# Side-chain replacements in a nanobody against a shikimate 5-dehydrogenase-like protein

The target is a shikimate 5-dehydrogenase-like protein from Pseudomonadota.

Target sequence: MINKDTQLCMSLSGRPGNFGTMFHNYLYEKLGLNFIYKAFTTQDIEYAVKGVRALGIRGCAVSMPFKESCMPFLDEIHPSAQAIESVNTIVNDNGFLRAYNTDYIAIVKLIEKYRLDKMHG

Starting nanobody (VHH), numbered sequentially along the chain: QVQLQESGGGLVQPGGSLRLSCAASGSTSNINTMGWYRQAPGKQRELVAAINTGGFTYYADSVKGRFTISRDNAKNTVYLQMNSLKPEDTAVYYCTARLRGRVPDYWGQGTQVTVSS

Predicted complex (target, then binder):
Amino acid sequence: MINKDTQLCMSLSGRPGNFGTMFHNYLYEKLGLNFIYKAFTTQDIEYAVKGVRALGIRGCAVSMPFKESCMPFLDEIHPSAQAIESVNTIVNDNGFLRAYNTDYIAIVKLIEKYRLDKMHG
Amino acid sequence: QVQLQESGGGLVQPGGSLRLSCAASGSTSNINTMGWYRQAPGKQRELVAAINTGGFTYYADSVKGRFTISRDNAKNTVYLQMNSLKPEDTAVYYCTARLRGRVPDYWGQGTQVTVSS
Repeated sequence: MINKDTQLCMSLSGRPGNFGTMFHNYLYEKLGLNFIYKAFTTQDIEYAVKGVRALGIRGCAVSMPFKESCMPFLDEIHPSAQAIESVNTIVNDNGFLRAYNTDYIAIVKLIEKYRLDKMHG
Repeated sequence: QVQLQESGGGLVQPGGSLRLSCAASGSTSNINTMGWYRQAPGKQRELVAAINTGGFTYYADSVKGRFTISRDNAKNTVYLQMNSLKPEDTAVYYCTARLRGRVPDYWGQGTQVTVSS
């Protein structure tokens, strides 16, 4: 059940679809993770990215048309993403926004880290 | 144009400490993030630590609790205090600076850190 401790991951795209939302929320449920995923669009990419930082949103997938326009508002861009001037994943590490361009979902990496932290707790 | 001058590398025994410094010069007013990457032989570069103008920091899991990044905005200088050094920390350490915008990051020449008995 969604509660006050549920973590949010999101995406930003010009035309949000349902596949990512359905896929990720199914995965979180199967893995027993207290996460939800919601796809978004925005009219203001600057404030959307600042919102990722401000609201403690753990992960944000990025698609057209925001893959380049989000870059000025990030703290670190992995060299491979910087070389092609395009990002598809933003990871929020306690207010530090780090981004890369990969087929691997940064949200999966965040979930793995979260599960390891709970196992050590 | 930004130039990065690294210093503080060297040879140290396991358990020892080093302090790396990186001074940025030139057109520094738009620097948002400064940080350190490292590359050991045969391995890919990895982000070790970074700090932005707001003071938010990032540390790789392998260095948390042992390394501390700090920044002197007046001098445009970033420091990496490396404590409890291990042989696995042996690498070339590169200073980086990211400006606001979509330009490529600036990289220093690298400084060797060697942790060996």

All structures and binding outcomes described here are computational predictions, not measurements.

## G101R

The replacement G101R, in CDR3, comes out ahead of the starting design in the prediction. The starting nanobody cannot be placed reliably on the target, whereas this variant settles into a pose with Arg101 grazing target Pro72. So marginal a contact does not explain the gain. The variant becomes the baseline, the best design so far.

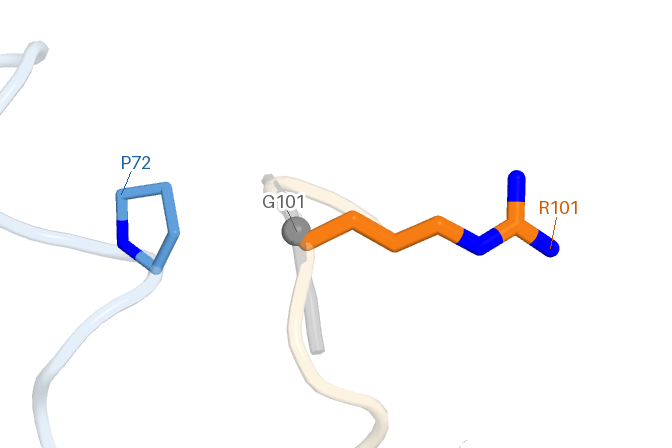
G101R beside target Pro72, with the old side chain in gray, the new one in orange and the target in blue. The close-ups each come from a single predicted structure, whose polar contacts are dashed; the text goes by what most predictions agree on, which may be fewer bonds.

## T57D/R98Q/R102G

Predicted affinity decreases sharply with T57D/R98Q/R102G. In the baseline, binder Arg98 hydrogen-bonds to the backbone of target Met71 and Leu74 and rests against Ile77. Binder Arg102 forms a salt bridge with target Glu68 and lies along Met71 and Pro72, while Thr57 only skims target Asp93 and Phe96. The variant has no reliable pose. Removing arginines and adding an aspartate plausibly suits this acidic surface poorly, but no single replacement can be blamed.

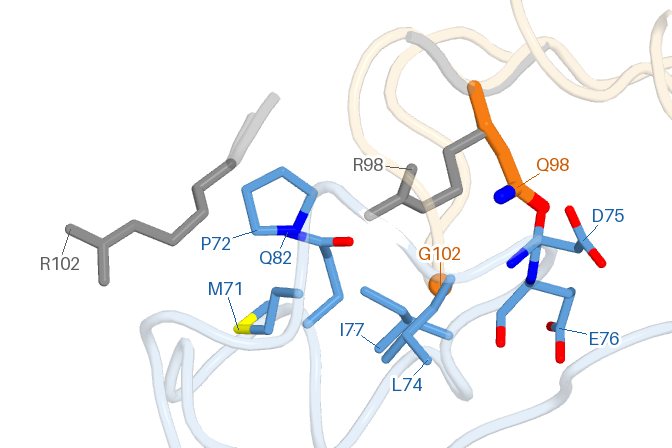
R102G and R98Q laid onto the baseline pose, with target Met71, Pro72, Leu74 and Ile77.

## N52S

N52S, in CDR2, is computed to be strongly unfavorable. Binder Asn52 lies against target Asp75 and hydrogen-bonds to it, and with serine the nanobody loses its defined placement. Serine can also donate a hydrogen bond, but is probably too short to reach the carboxylate from the same backbone position.

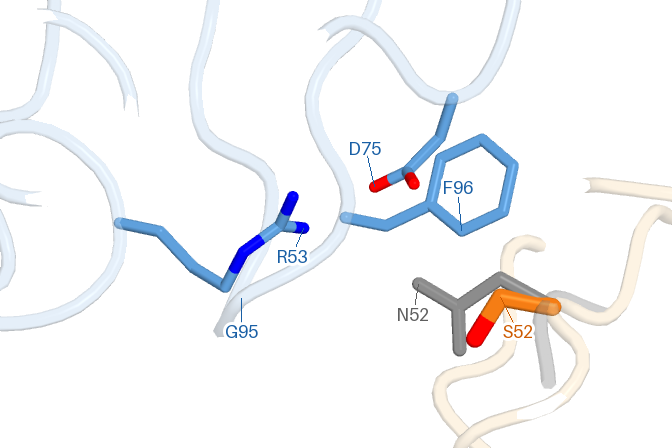
N52S superimposed on the baseline pose, with target Arg53, Asp75, Gly95 and Phe96.

## Y58W/R101G/D105V

Y58W/R101G/D105V is predicted to stabilize the complex greatly, and becomes the baseline. Binder Tyr58 lies against target Phe96 and Arg98, hydrogen-bonding to the latter. Trp58 keeps that packing, extends it to target Asp93 and hydrogen-bonds there instead, as suits a broad ring with an NH donor. The restored Gly101 makes a backbone-to-backbone hydrogen bond with target Pro72. Binder Asp105 grazes target Gln82, whereas Val105 has no lasting contact.

Binder Arg98 also exchanges its bonds to the backbone of target Met71 and Leu74 for a bond to Gln82. The larger ring, a more pliable CDR3 and the loss of a negative charge may all contribute, and their shares cannot be separated.

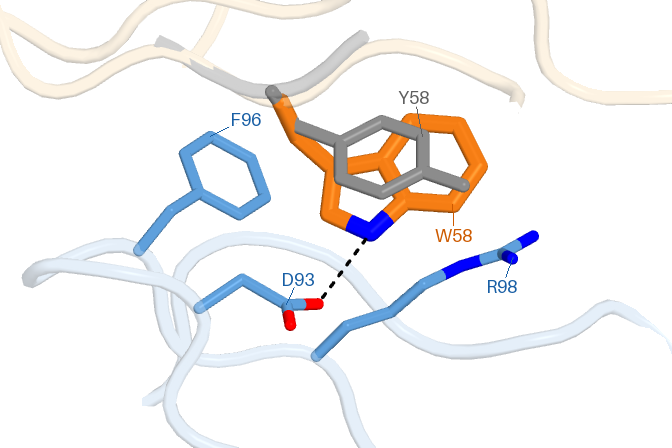
Y58W with target Asp93, Phe96 and Arg98.

## T57A

T57A comes out behind the new baseline in the prediction. Threonine and alanine both make only glancing contact with target Asp93 and Phe96, so the local contacts do not explain the decline. Elsewhere, binder Tyr37 loses its packing against target Pro79, which may reflect a small shift of the whole nanobody.

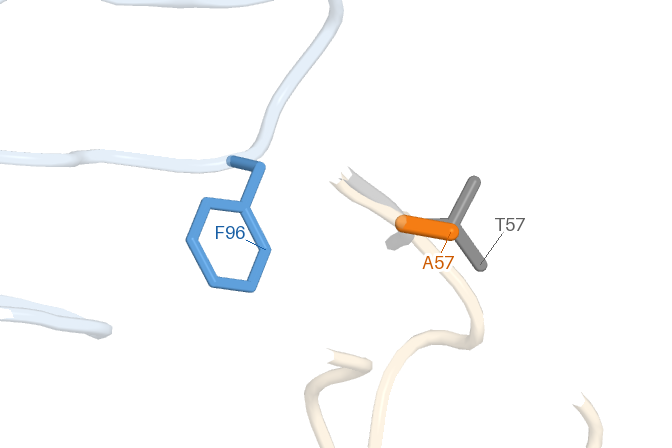
T57A beside target Phe96.

## A50N/T57K/G101L

With A50N/T57K/G101L, predicted affinity decreases steeply. The baseline has Ala50 against target Phe96, Thr57 at the fringe of the interface and Gly101 bonded to the backbone of target Pro72. No dependable pose remains in the variant. Asparagine may crowd the phenyl ring, and leucine may restrict a loop shape open to glycine, though neither effect is separated from that of the lysine.

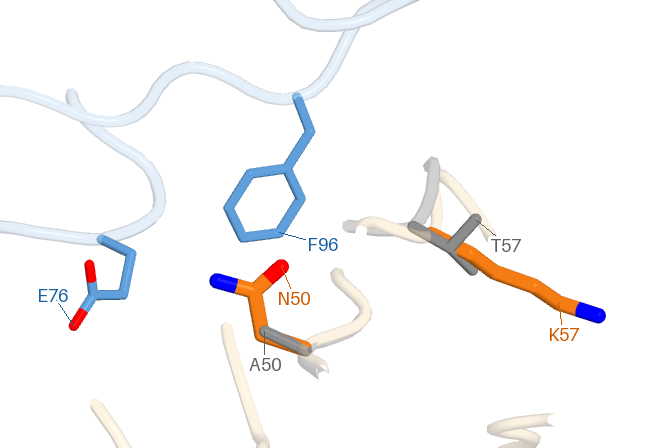
A50N and T57K laid onto the baseline pose, with target Glu76 and Phe96.

## V103L

The replacement V103L is computed to be unfavorable. Binder Val103 nestles against target Met71, and its backbone hydrogen-bonds to target Gln82. Leu103 holds no persistent contact, and the bond between binder Gly101 and target Pro72 also disappears. Since both side chains are hydrophobic, valine's shorter, β-branched shape is probably what helps seat the loop.

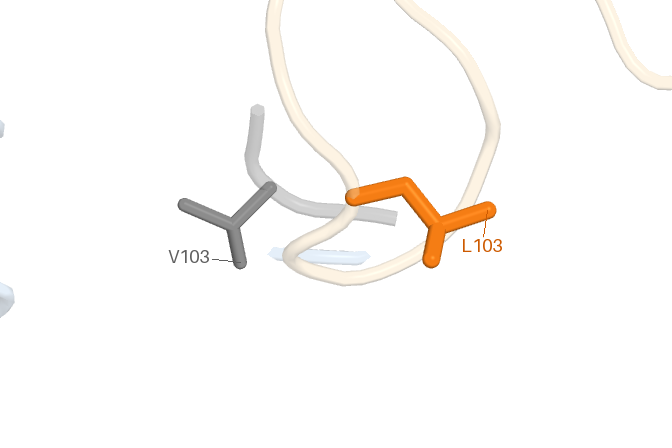
V103L, with the baseline binder laid onto the variant's pose and no target residue near enough to draw.

## A50S

A50S is predicted to destabilize the complex severely. The methyl group of binder Ala50 meets target Phe96, and adding a hydroxyl is enough to leave the pose unresolved. The site is probably tight and nonpolar, so that a polar group gives up water without finding a partner. The same reasoning could apply to the earlier asparagine.

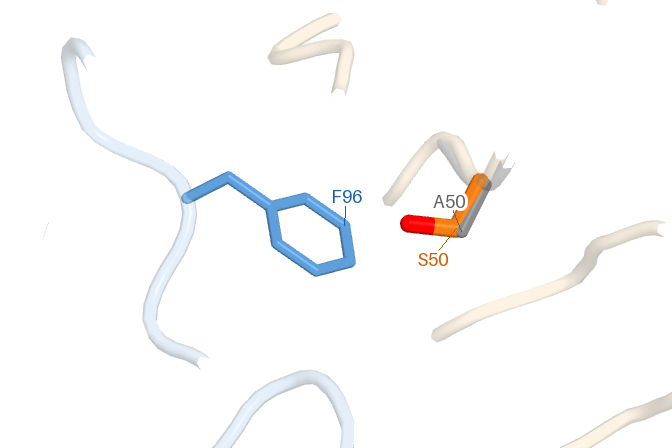
A50S superimposed on the baseline pose, beside target Phe96.

## A50N/R98F/R102M

The variant A50N/R98F/R102M falls far behind in the prediction. In the baseline, Ala50 contacts target Phe96, Arg102 brushes target Pro72, and binder Arg98 lies along target Glu76 and Ile77 while hydrogen-bonding to Gln82. The variant cannot be placed with confidence. Phenylalanine cannot supply arginine's hydrogen bond, but the reduced positive charge and the polar residue at position 50 are also plausible causes.

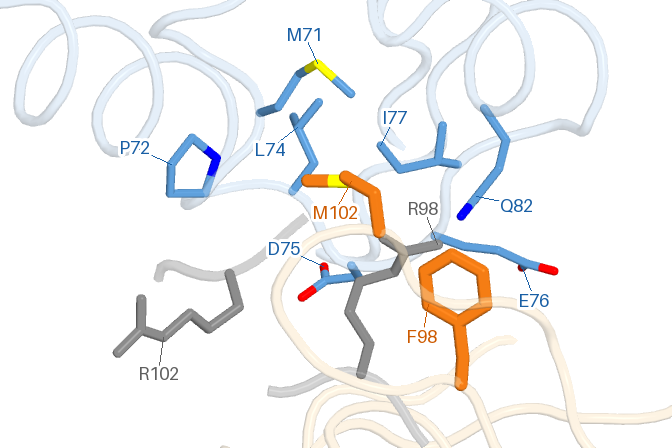
R98F and R102M, with target residues including Pro72, Glu76, Ile77 and Gln82.

## T33V/I51V/W58G

T33V/I51V/W58G is computed to be highly unfavorable. Binder Thr33 hydrogen-bonds to the backbone of target Asp75 and contacts both Asp75 and Phe96. Valine, similar in shape but lacking the hydroxyl, keeps only the packing against Asp75. Gly58 retains just a faint contact with target Phe96 in place of tryptophan's packing and hydrogen bond, and position 51 skims that ring with either side chain.

Elsewhere, binder Asn32 loses its bond to target Asp75, and binder Tyr37 loses its bond to target Glu76 and its packing against Pro79. A new bond from the backbone of binder Tyr59 to target Arg98 evidently does not compensate. Positions 33 and 58 are the likelier sources of the decline.

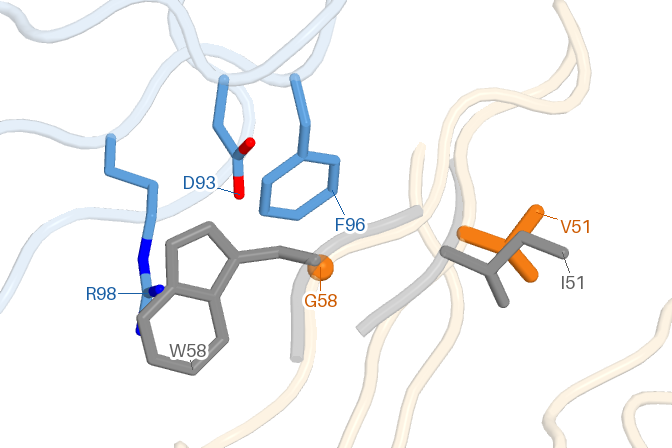
W58G and I51V with target Asp93, Phe96 and Arg98.

## F56Y/R98T/V103E

A large decrease in predicted affinity follows F56Y/R98T/V103E. Tyr56 keeps phenylalanine's contacts with target Gly95 and Phe96 and adds Asn94. In CDR3, however, Thr98 merely grazes target Asp75, giving up arginine's contacts with Glu76, Ile77 and Gln82. Glu103 loses valine's packing against target Met71 and only brushes Gln82, without the backbone bond. The weakened CDR3 contacts probably dominate, leaving the effect of tyrosine itself unknown.

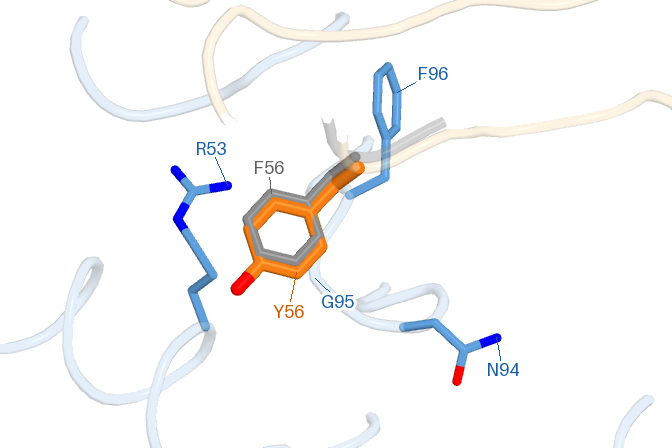
F56Y with target Arg53, Asn94, Gly95 and Phe96.

## N32L/R98W/V103H

N32L/R98W/V103H is predicted to destabilize the complex markedly. In the baseline, Asn32 hydrogen-bonds to target Asp75, while binder Arg98 and Val103 both engage target Gln82. No credible pose emerges for the variant. Leucine cannot make asparagine's side-chain bond, and the aromatic rings may fit poorly in CDR3, so any of the replacements could be responsible.

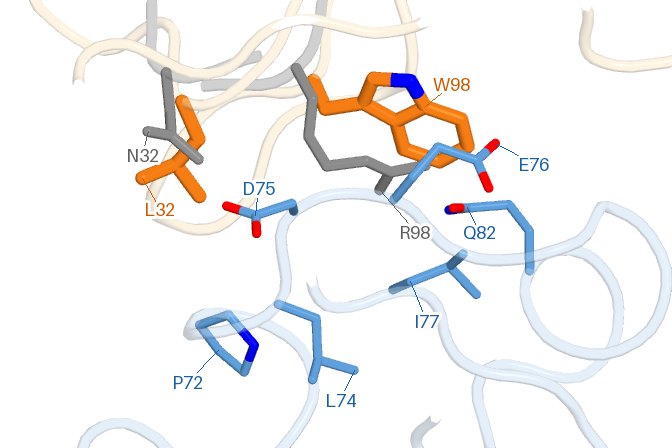
R98W and N32L laid onto the baseline pose, with target Asp75, Glu76, Ile77 and Gln82.

## R98G

On its own, R98G comes out far behind in the prediction. Glycine removes the side chain that runs along target Glu76 and Ile77 to Gln82, and the pose becomes uncertain. This isolates the importance of binder Arg98, although extra backbone flexibility may add to the cost of the lost contacts.

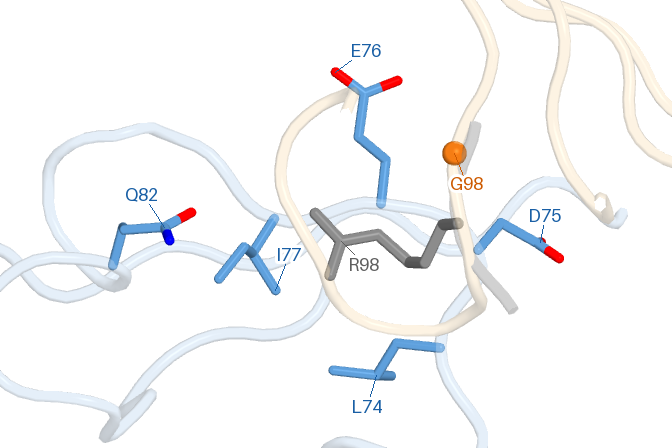
R98G with target Leu74, Asp75, Glu76, Ile77 and Gln82.

## V103P

Predicted affinity decreases greatly with V103P. Proline keeps neither valine's contact with target Met71 nor its backbone bond to Gln82. Binder Gly101 loses its bond to target Pro72 and binder Tyr37 its packing against target Pro79, although binder Arg102 now reaches Met71. Proline lacks a backbone NH and constrains the chain, which may explain why it costs more than leucine.

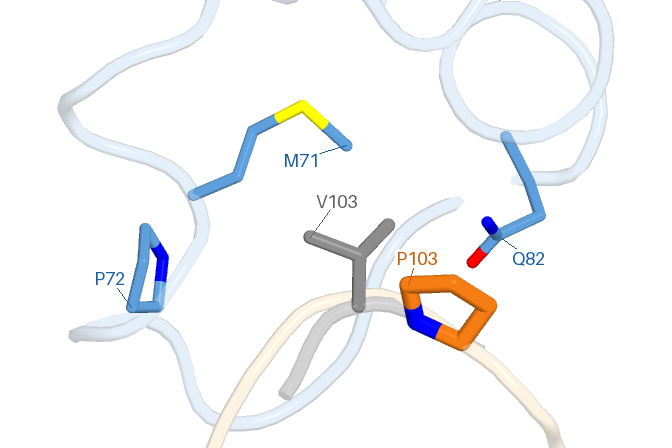
V103P with target Met71, Pro72 and Gln82.

## R98E

R98E is computed to be very unfavorable. The baseline arginine contacts target Glu76, Ile77 and Gln82, whereas glutamate leaves the nanobody without a trustworthy placement. Repulsion from target Asp75 and Glu76 is plausible. However, every variant with a neutral residue here also falls far behind, which suggests that losing arginine's reach, charge and hydrogen bonding is costly in itself.

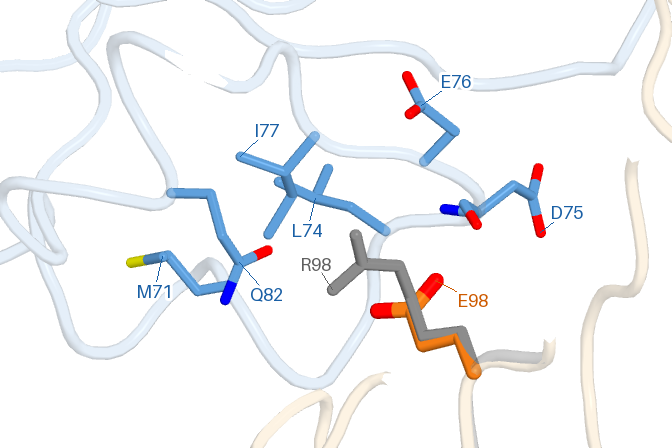
R98E superimposed on the baseline pose, with target Asp75, Glu76, Ile77 and Gln82.

## T57Y

With T57Y, predicted affinity increases, and the replacement is carried forward. Tyr57 makes only glancing contact with target Asp93 and Phe96, just as threonine and alanine do. The predictions thus prefer tyrosine to threonine, and threonine to alanine. That order follows side-chain size, but the contacts do not explain it.

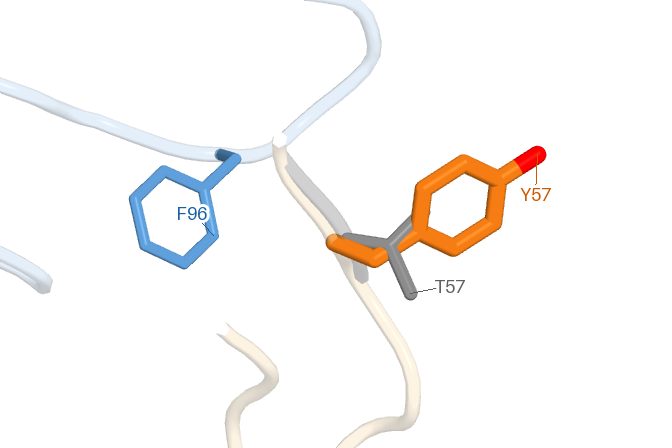
T57Y beside target Phe96.

## T57Y/Y58W/D105V and the preferences of the target

The best design overall carries T57Y/Y58W/D105V, with position 101 back to its original glycine. It comes out far ahead of the starting nanobody in the prediction, and its interface is modelled with moderate confidence.

Final sequence: QVQLQESGGGLVQPGGSLRLSCAASGSTSNINTMGWYRQAPGKQRELVAAINTGGFYWYADSVKGRFTISRDNAKNTVYLQMNSLKPEDTAVYYCTARLRGRVPVYWGQGTQVTVSS

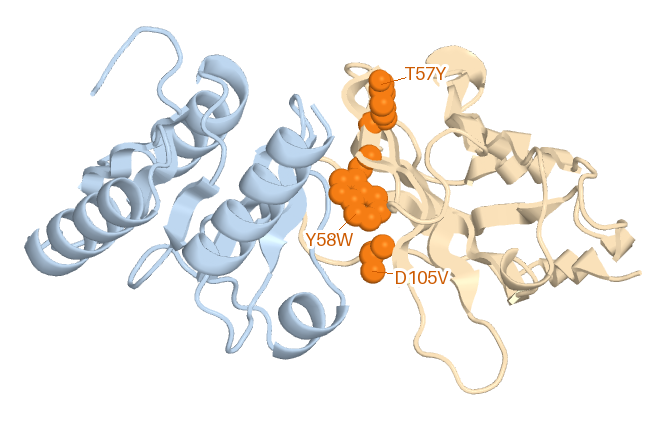
The whole final complex, with the target in pale blue, the binder in pale orange and the side chains that differ from the start as orange spheres.

Around target Phe96, the predictions favor a small nonpolar residue accompanied by aromatic rings. Binder Ala50 and Phe56 both meet the phenyl ring, while Trp58 spans target Asp93, Phe96 and Arg98 and hydrogen-bonds to the aspartate. Tyrosine is preferred at neighboring position 57. Trp58 and Val105 are supported only by variants with several replacements.

Along the target's acidic loop, the favored design offers neutral hydrogen-bonding groups: binder Asn32, Thr33 and Asn52 engage target Asp75, and binder Tyr37 engages target Glu76. In CDR3, the predictions favor arginine at position 98, lying against target Ile77 and bonding to Gln82. They also favor Gly101, bonded to the backbone of target Pro72, and the compact Val103 against target Met71 and Pro72.

The single replacements argue against a polar group at binder position 50, a shorter side chain at 52, alanine at 57, loss of the arginine at 98, and leucine or proline at 103. Even conservative changes such as A50S and N52S carry a large predicted cost, so this surface appears to need a close match of length and shape as well as chemistry.